Mutating a helical minibinder against a Streptococcus suis DUF1366 protein

The target is a DUF1366 domain-containing protein from Streptococcus suis, and the sequence used may be a single domain of it.

Target sequence: MDFIFGSKSMDYHLDGSPKHTRLVLVDELGSQIVCHLPADSITKSNDELVQEGADDIYNRFFPMRAENEKFNTIGERIAKFDGMIEEATKTIEKMKEQLGLSSASRSAFLRVVMSLYQKGMLSDEELAEMGLFDDNDVE

The binder is an 83-residue minibinder with three helices.

Starting binder sequence: SLAGRKVLSREEQAELLERLQRRFEALGEKVMREGKTEENVRKMHDQMVETIAEAYSKYVISSKLMGLILTAALQVIVYALDN

Predicted complex (target, then binder):
């Protein structure tokens, strides 16, 4: 369901001070929905207001999903990725030693690696960097 | 060829890695649920390879990103087989 910009106006307190931005969004069927946004939103572009209003509607109708999404931002995903880089470095060093893995786990992982290599998705250099085969240059 | 493969931003790489990790975890949980038979372990490995090959066909995968993907696969293999 897509909303487009309908109108915007300022609602005022009884003393005349700005209260909130009254945004009207229109859907494909002509139905209208009113969003009460912060008063300082009045200066935003129509495209920005449509996005802010859509977010307000989402938060009102799906509060549990909206709350869960607050903790899965782009910044949190990037931080997780950076942390995974550090863990991957440690795990690659363990693969080079091969002494830290069970025989079953090492054999299973080698099967994955060899299948990717045979499909041309790993180079000889990448394979050598893993230290899983007759590469005794462990320092 | 590289002509049909998308180069990923850092955010897109993180998203891809998260998706692949979830797929690998589901495969490992299936092995734990159905038993660590040679057949079930082989199916897990074949499906991991297929999942990685699908990503490789769609995206430009650097050596570093491939290392991360393989580390995620290894973590699941250890989880599923070493209990």
């Amino acid at each position: 369901m897509d909303f487009i910009f309908g109108s915007k106006s300022m609602d005022y307190h009884l003393d005349g001070s700005p209260k909130h931005t009254r945004l009207v969004l229109v859907d494909e069927l002509g139905s209208q929905i009113v969003c009460h946004l912060p008063a300082d939103s009045i200066t935003k572009s129509n495209d920005e207001l449509v996005q802010e209003g859509a977010d307000d509607i989402y938060n009102r109708f799906f509060p549990m999903r909206a709350e869960n999404e607050k903790f899965n931002t782009i910044g949190e995903r990037i931080a997780k990725f950076d942390g995974m880089i550090e863990e991957a470095t440690k795990t690659i060093e363990k693969m080079k030693e091969q002494l830290g893995l069970s025989s079953a786990s090492r054999s299973a992982f080698l099967r994955v690696v060899m299948s990717l290599y045979q499909k041309g998705m790993l180079s000889d250099e990448e394979l050598a960097e893993m230290g899983l085969f007759d590469d005794n240059d462990v320092e | 060829s590289l002509a049909g493969r998308k180069v990923l931003s850092r955010e897109e790489q993180a998203e891809l890695l998260e998706r692949l990790q979830r797929r690998f975890e589901a495969l490992g949980e299936k092995v734990m649920r159905e038993g660590k038979t040679e057949e079930n372990v082989r199916k897990m490995h074949d499906q991991m390879v297929e999942t990685i090959a699908e990503a490789y066909s769609k995206y430009v995968i650097s050596s570093k990103l491939m290392g991360l993907i393989l580390t995620a696969a290894l973590q699941v293999i250890v989880y599923a087989l070493d209990n």

The site is mostly helical. One stretch of the target presents F81, M84, I85, A88, T91 and M95 to binder helices 1 and 3. Another presents A108, F109, V112 and L116, followed by the loop residues M121 and L122, to helices 2 and 3. Polar target residues such as R77, D82, S105, R111 and E126 lie among these nonpolar ones.

All structures and outcomes here are computed predictions, not experimental measurements. Each trial mutates the parent, meaning the best design so far, and is compared with it. Mutations are always in the binder.

Trial 1. L74N ranks lower than the parent. In binder helix 3, L74 rests against the target's T91, M95 and F109, whereas the variant cannot be placed on the target with confidence. Asparagine's amide needs hydrogen-bond partners, and this largely nonpolar patch probably offers too few to repay the loss of water.

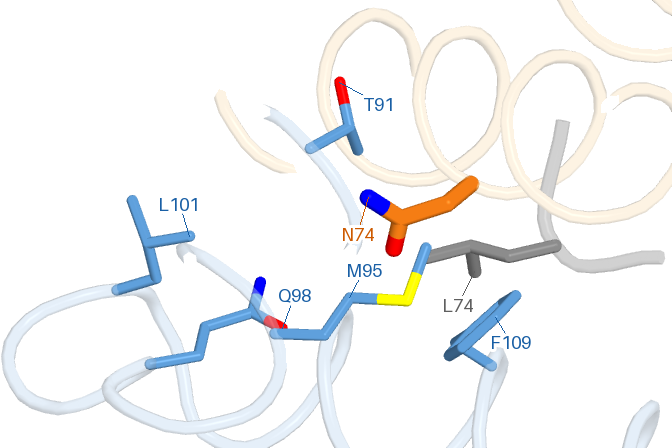
L74N beside target T91, M95, Q98, L101 and F109, with the old side chain gray, the new one orange and target residues blue. Only one of the repeated predictions is pictured each time, with dashes for its possible hydrogen bonds; the description keeps to bonds found in a majority of the models.

Trial 2. D46E with Y56L is predicted to diminish binding. Both lie in helix 2, where D46 has no lasting contact and Y56 leans on the target's M121. The variant's pose is uncertain. Losing an aromatic ring against methionine is a plausible cost, but the two mutations are not separated.

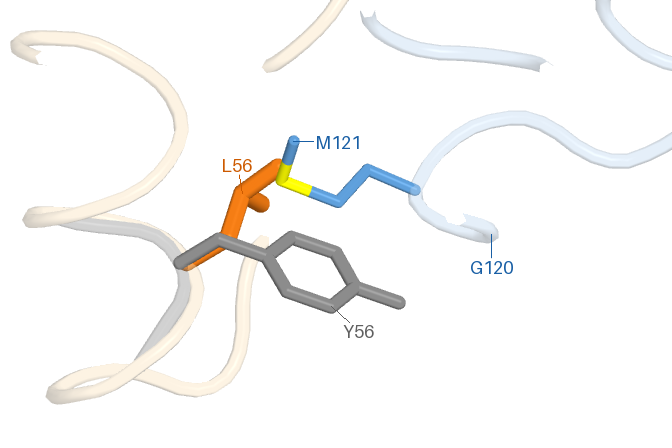
Y56L near target G120 and M121, with the variant overlaid on the parent's pose.

Trial 3. E11V with V49N is less likely to bind, by the model. E11 in helix 1 only grazes the target's I74 and R77, while V49 in helix 2 sits against its V112, S115 and K119. No reliable pose emerges. An amide may suit that snug position poorly, though valine at 11 could also contribute.

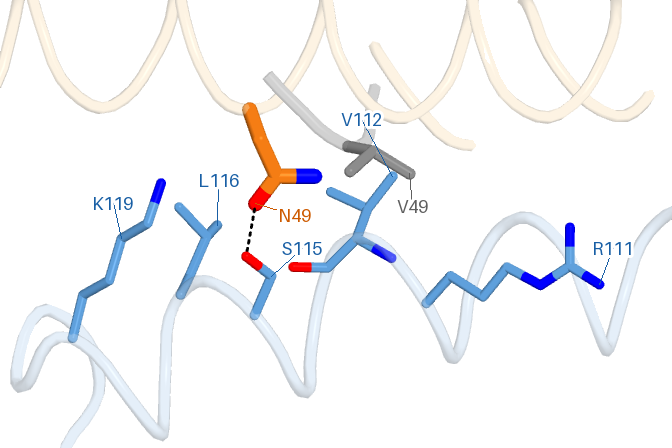
V49N among target R111, V112, S115, L116 and K119.

Trial 4. L70M with I77Q gives a predicted loss. These helix 3 residues flank the target's F109, with L70 also reaching target L122 and M130, and I77 reaching target S105 and A108. The variant has no dependable pose. Both replacements are more flexible and glutamine is polar, so either could loosen the fit.

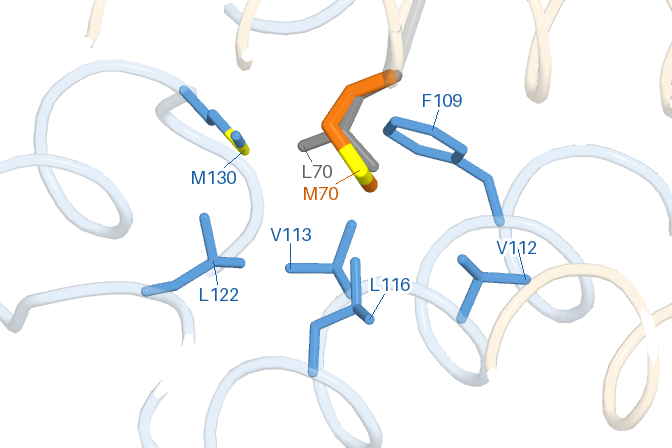
L70M near target F109, V112, V113, L116, L122 and M130, with the variant overlaid on the parent's pose.

Trial 5. E11L ranks higher. Where glutamate only brushed the target, leucine lies against its I74 and I78, which likely helps by covering nonpolar surface. The pose also shifts: binder E18 gains a salt bridge to target R77, binder E25 meets target R65, and binder R10 settles against target D82. The variant becomes the parent.

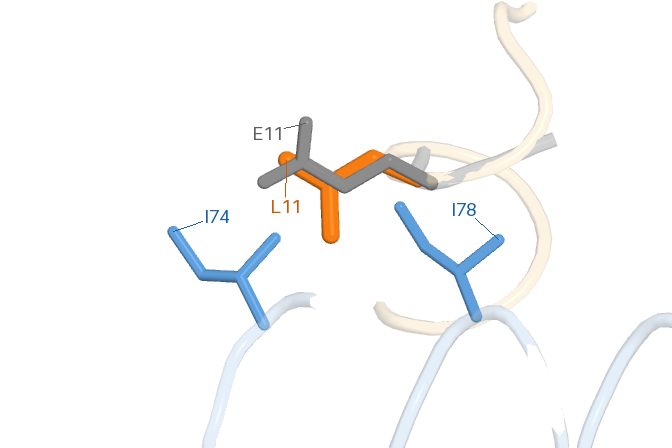
E11L beside target I74 and I78, with the old binder overlaid on the new pose.

Trial 6. R10M, S63H, L65I and D82S together are predicted to destabilize the complex greatly. In the parent, R10 forms a salt bridge with target D82. On helix 3, S63 hydrogen-bonds to target E126 and L65 touches target F81, while the binder's own D82, in the terminal loop, hydrogen-bonds to target S102 and S105. Disturbing so many polar pairings may explain the loss, but without a trustworthy pose no one mutation can be blamed.

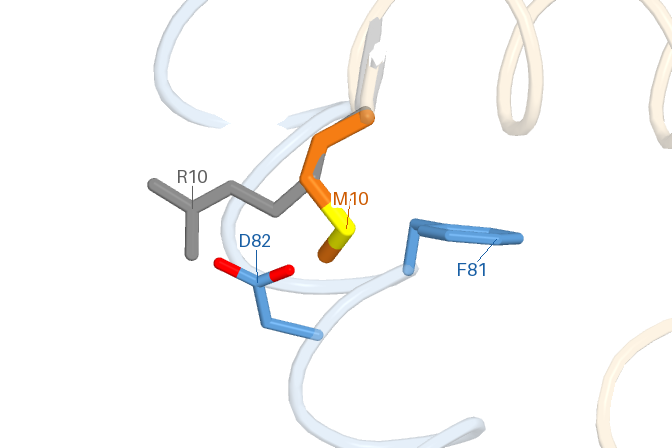
R10M near target F81 and D82, with the variant overlaid on the parent's pose.

Trial 7. L65K, L68F, L70W and I77F rank far lower. All lie in helix 3, where L65 meets target F81, L68 meets target M84, I85 and T91, and L70 and I77 border target F109. The model finds no convincing placement. Adding a charge and several large rings at once may be more than this closely fitted face can accommodate.

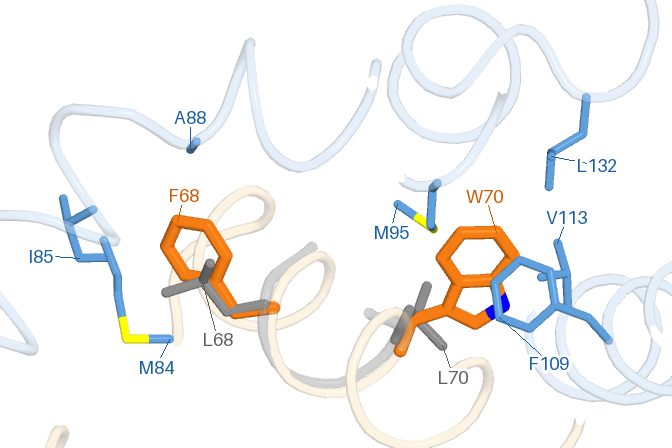
L70W and L68F near target M84, I85, A88, M95, F109, V113 and L132, with the variant overlaid on the parent's pose.

Trial 8. E18R, L70F, L74N and I77V bring a large predicted loss. Arginine replaces the helix 1 glutamate that paired with target R77, and the other mutations remodel the contacts around target F109. The pose is again unresolved. L74N was unfavorable alone in trial 1 and is a likely contributor, leaving the roles of the others unclear.

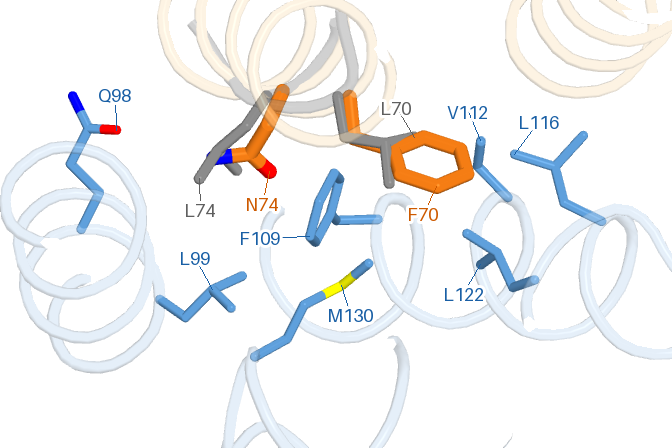
L70F and L74N near target Q98, L99, F109, V112, L116, L122 and M130, with the variant overlaid on the parent's pose.

Trial 9. R23A, I52N, L74M and I77R make the binder much less likely to bind, by the model. R23 in helix 1 has no stable contact, but I52 in helix 2 rests on target L116, and L74 and I77 both touch target F109. No clear pose remains. Putting an amide and a positive charge in place of interface isoleucines is a reasonable suspect, though neither is tested alone.

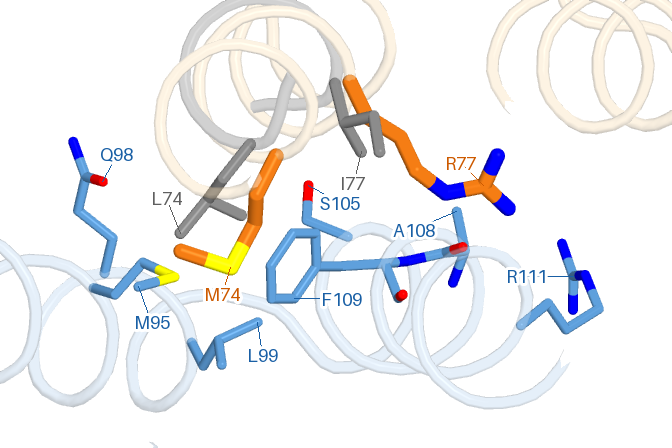
L74M and I77R near target M95, Q98, L99, S105, A108, F109 and R111, with the variant overlaid on the parent's pose.

Trial 10. E18F, H45L, L74A and D82G are predicted to boost binding. F18 lies along target R77 in place of the salt bridge. In helix 2, L45 gives up histidine's hydrogen bonds to the target's R111 backbone and S115, but keeps touching R111 and V112 and adds A108. A74 still reaches target M95, L99 and F109, while G82 only skims target S102 and S105. The pose shifts, bringing binder L68 onto target A88 and parting binder E25 from target R65 and binder Y79 from target F61. Smaller residues at 74 and 82 may let helix 3 seat better, although this trial cannot divide the credit. All four mutations are carried forward.

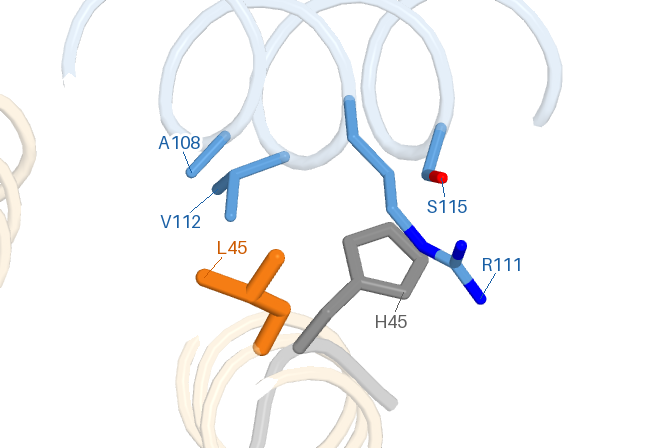
H45L beside target A108, R111, V112 and S115.

Trial 11. F18M with V78L is predicted to stabilize the complex. M18 makes only glancing contact with target N68 and R77, where phenylalanine lay against R77. In helix 3, V78 touched target Q98, and the longer leucine also reaches target L99 and S105. That added reach is the more evident explanation, but it is not isolated. This variant is the new parent.

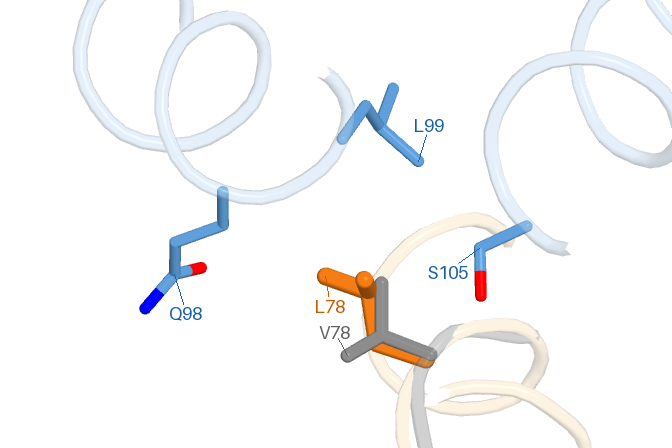
V78L beside target Q98, L99 and S105, with the old binder overlaid on the new pose.

Trial 12. L45H with G82D ranks lower. Histidine recovers its hydrogen bonds to the target's R111 backbone and S115, while losing contact with A108. In the parent, the backbone of G82 hydrogen-bonds to target S105, whereas aspartate bonds to target S102 instead. Glycine may allow a closer backbone approach, but this pair alone cannot show which mutation matters.

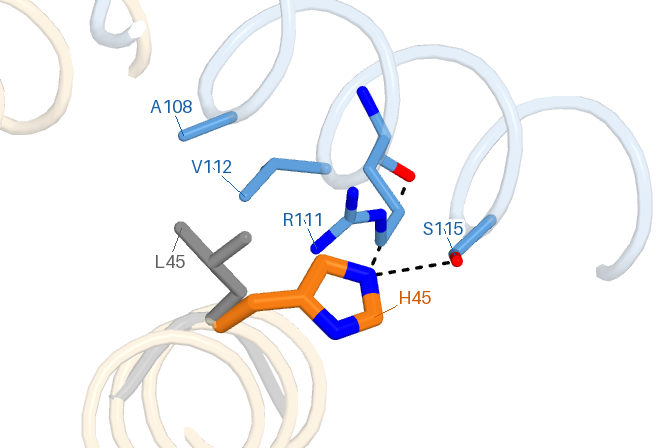
L45H beside target A108, R111, V112 and S115, with the old binder overlaid on the new pose.

Trial 13. M18E with L45H leaves predicted binding about the same. Glutamate restores the salt bridge to target R77, and histidine touches target R111 and V112 but not A108. The ion pair brings no evident benefit, perhaps because water competes for both charges. The parent is kept.

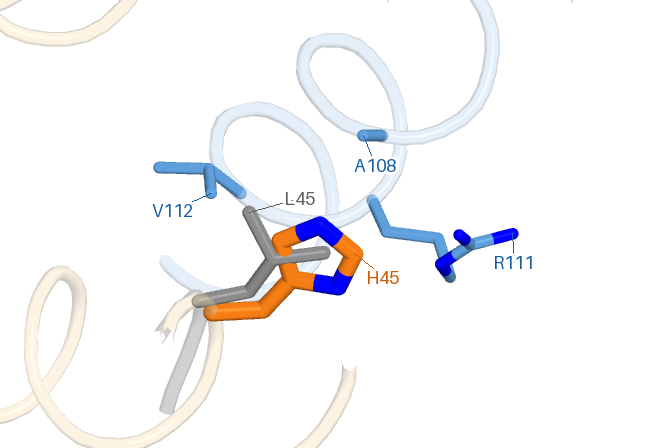
L45H near target A108, R111 and V112.

Trial 14. L45H alone ranks about level with the parent, which stays. Histidine exchanges leucine's contact with target A108 for hydrogen bonds to the target's R111 backbone and S115, apparently an even trade. By inference, the loss in trial 12 comes mainly from G82D, and M18E in trial 13 is close to neutral.

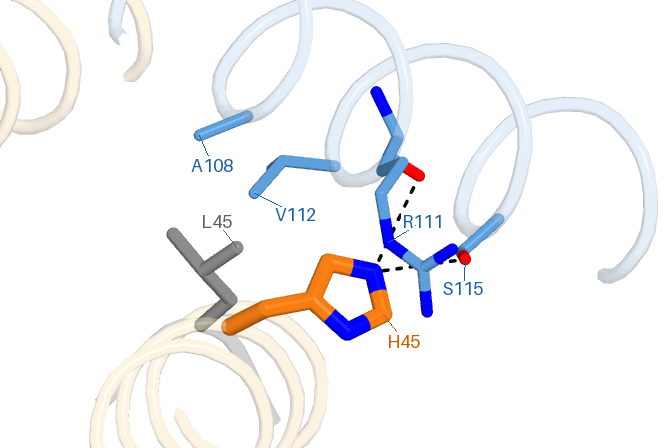
L45H alongside target A108, R111, V112 and S115.

Trial 15. R33Q, L45I, V49I and L70F produce no clear predicted gain or loss. Q33 in helix 1 newly grazes target V34 and R60, and I45 keeps leucine's partners. I49 adds target L116, while F70 spreads onto target V112, V113 and L116. Binder Y56 and M66 gain contacts too, but binder S63 loses its hydrogen bond to target E126, so the changes may offset one another. Phenylalanine at 70 is tolerated in this setting, and the parent is unchanged.

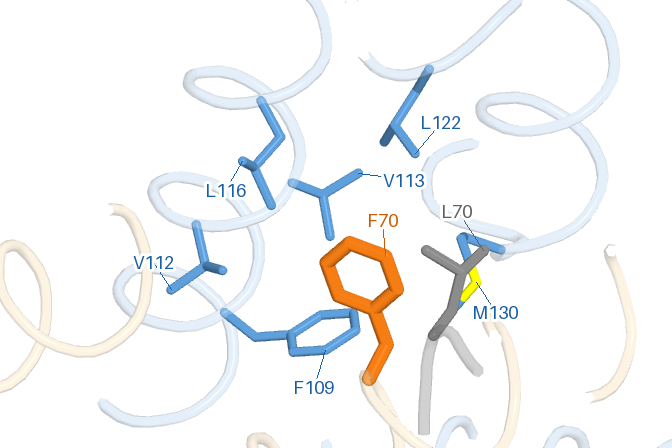
L70F among target F109, V112, V113, L116, L122 and M130.

Trial 16. M18E with A74L is predicted to diminish binding. E18 pairs with target R77, and L74 adds target L99 to alanine's partners, M95 and F109. Binder D46 also gains a salt bridge to target R111. However, binder L78 loses target L99, and binder L68 moves from target A88 to T91. Since M18E appeared neutral earlier, A74L is the likelier cause, its bulk perhaps keeping neighboring residues from their preferred positions.

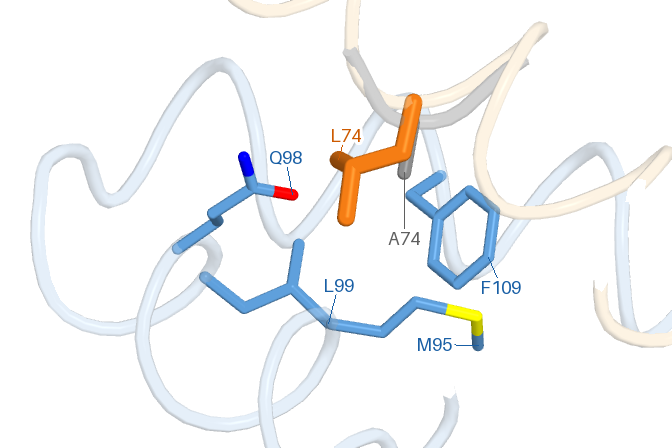
A74L beside target M95, Q98, L99 and F109.

Trial 17. A14S with L68I is about as likely to bind as the parent, by the model. Serine in helix 1 preserves alanine's contact with target F81. I68 keeps target A88 but trades M84 and I85 for M64 and T91, while binder Q75 and Y79 pick up target P63 and F62. These conservative mutations seem to rearrange contacts without improving the fit, and neither is kept.

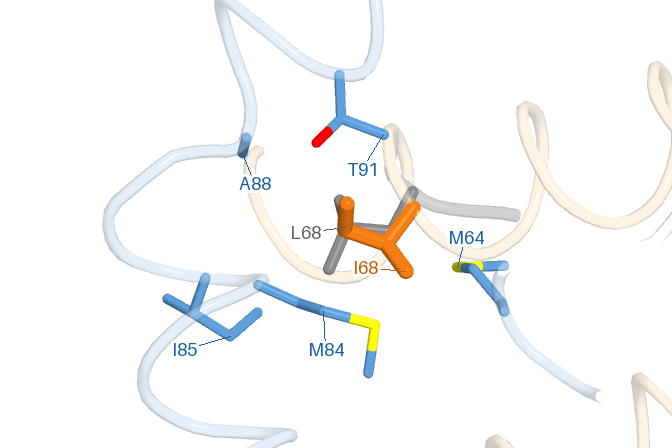
L68I among target M64, M84, I85, A88 and T91.

Trial 18. R33A with T71I makes little difference to the ranking. Position 33 has no steady contact as either residue. In helix 3, T71 touches target M95, whereas isoleucine touches target T91 and I92, and binder L68 exchanges target A88 for F81. The more hydrophobic side chain appears merely to swap partners, so the parent is retained.

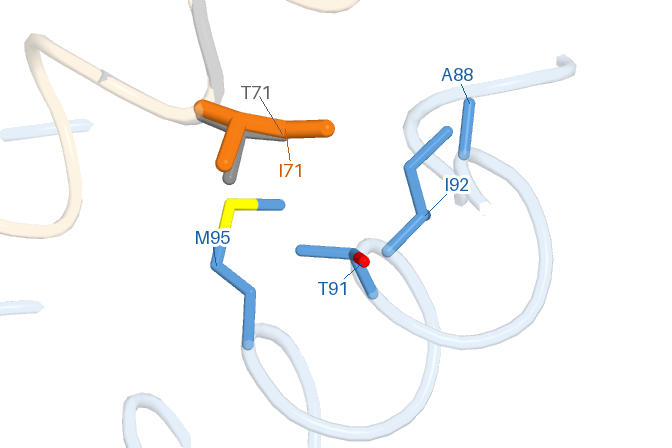
T71I beside target A88, T91, I92 and M95.

The best design is the one from trial 11, which carries E11L, E18M, H45L, L74A, V78L and D82G. It ranks far higher than the starting binder, and its interface is predicted with confidence.

Final binder sequence: SLAGRKVLSRLEQAELLMRLQRRFEALGEKVMREGKTEENVRKMLDQMVETIAEAYSKYVISSKLMGLILTAAAQVILYALGN

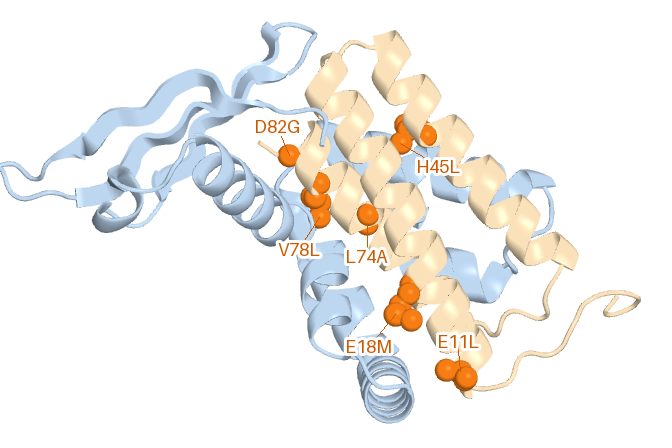
The whole final complex, with the target pale blue, the binder pale orange and side chains that differ from the start as orange spheres.

For this target, the predictions favor a mostly nonpolar binding face with carefully matched side-chain sizes. On binder helix 1, leucine at 11 covers target I74 and I78, while Q13, A14 and L17 surround target F81. On helix 2, V49, I52 and Y56 follow the target from V112 through L116 to M121. On helix 3, L68 meets target M84, I85 and A88, and L70, A74 and I77 enclose target F109. Position 74 appears to need a small nonpolar residue, with leucine at 78 reaching target L99 and glycine at 82 offering its backbone to target S105. The best design also keeps the salt bridge from binder R10 to target D82 and the hydrogen bond from binder S63 to target E126, though neither is tested alone.

The model is more permissive at binder positions 18, 33 and 45, and accepts similar-sized or somewhat larger nonpolar residues at 49, 68, 70 and 71 in the combinations tried. It disfavors asparagine at 74 and, by inference, leucine there and aspartate at 82. Polar replacements at 49, 52 and 77, and several large rings together on helix 3, also seem best avoided, although that evidence comes only from combined mutations. An added salt bridge or a wider contact does not by itself bring a predicted gain.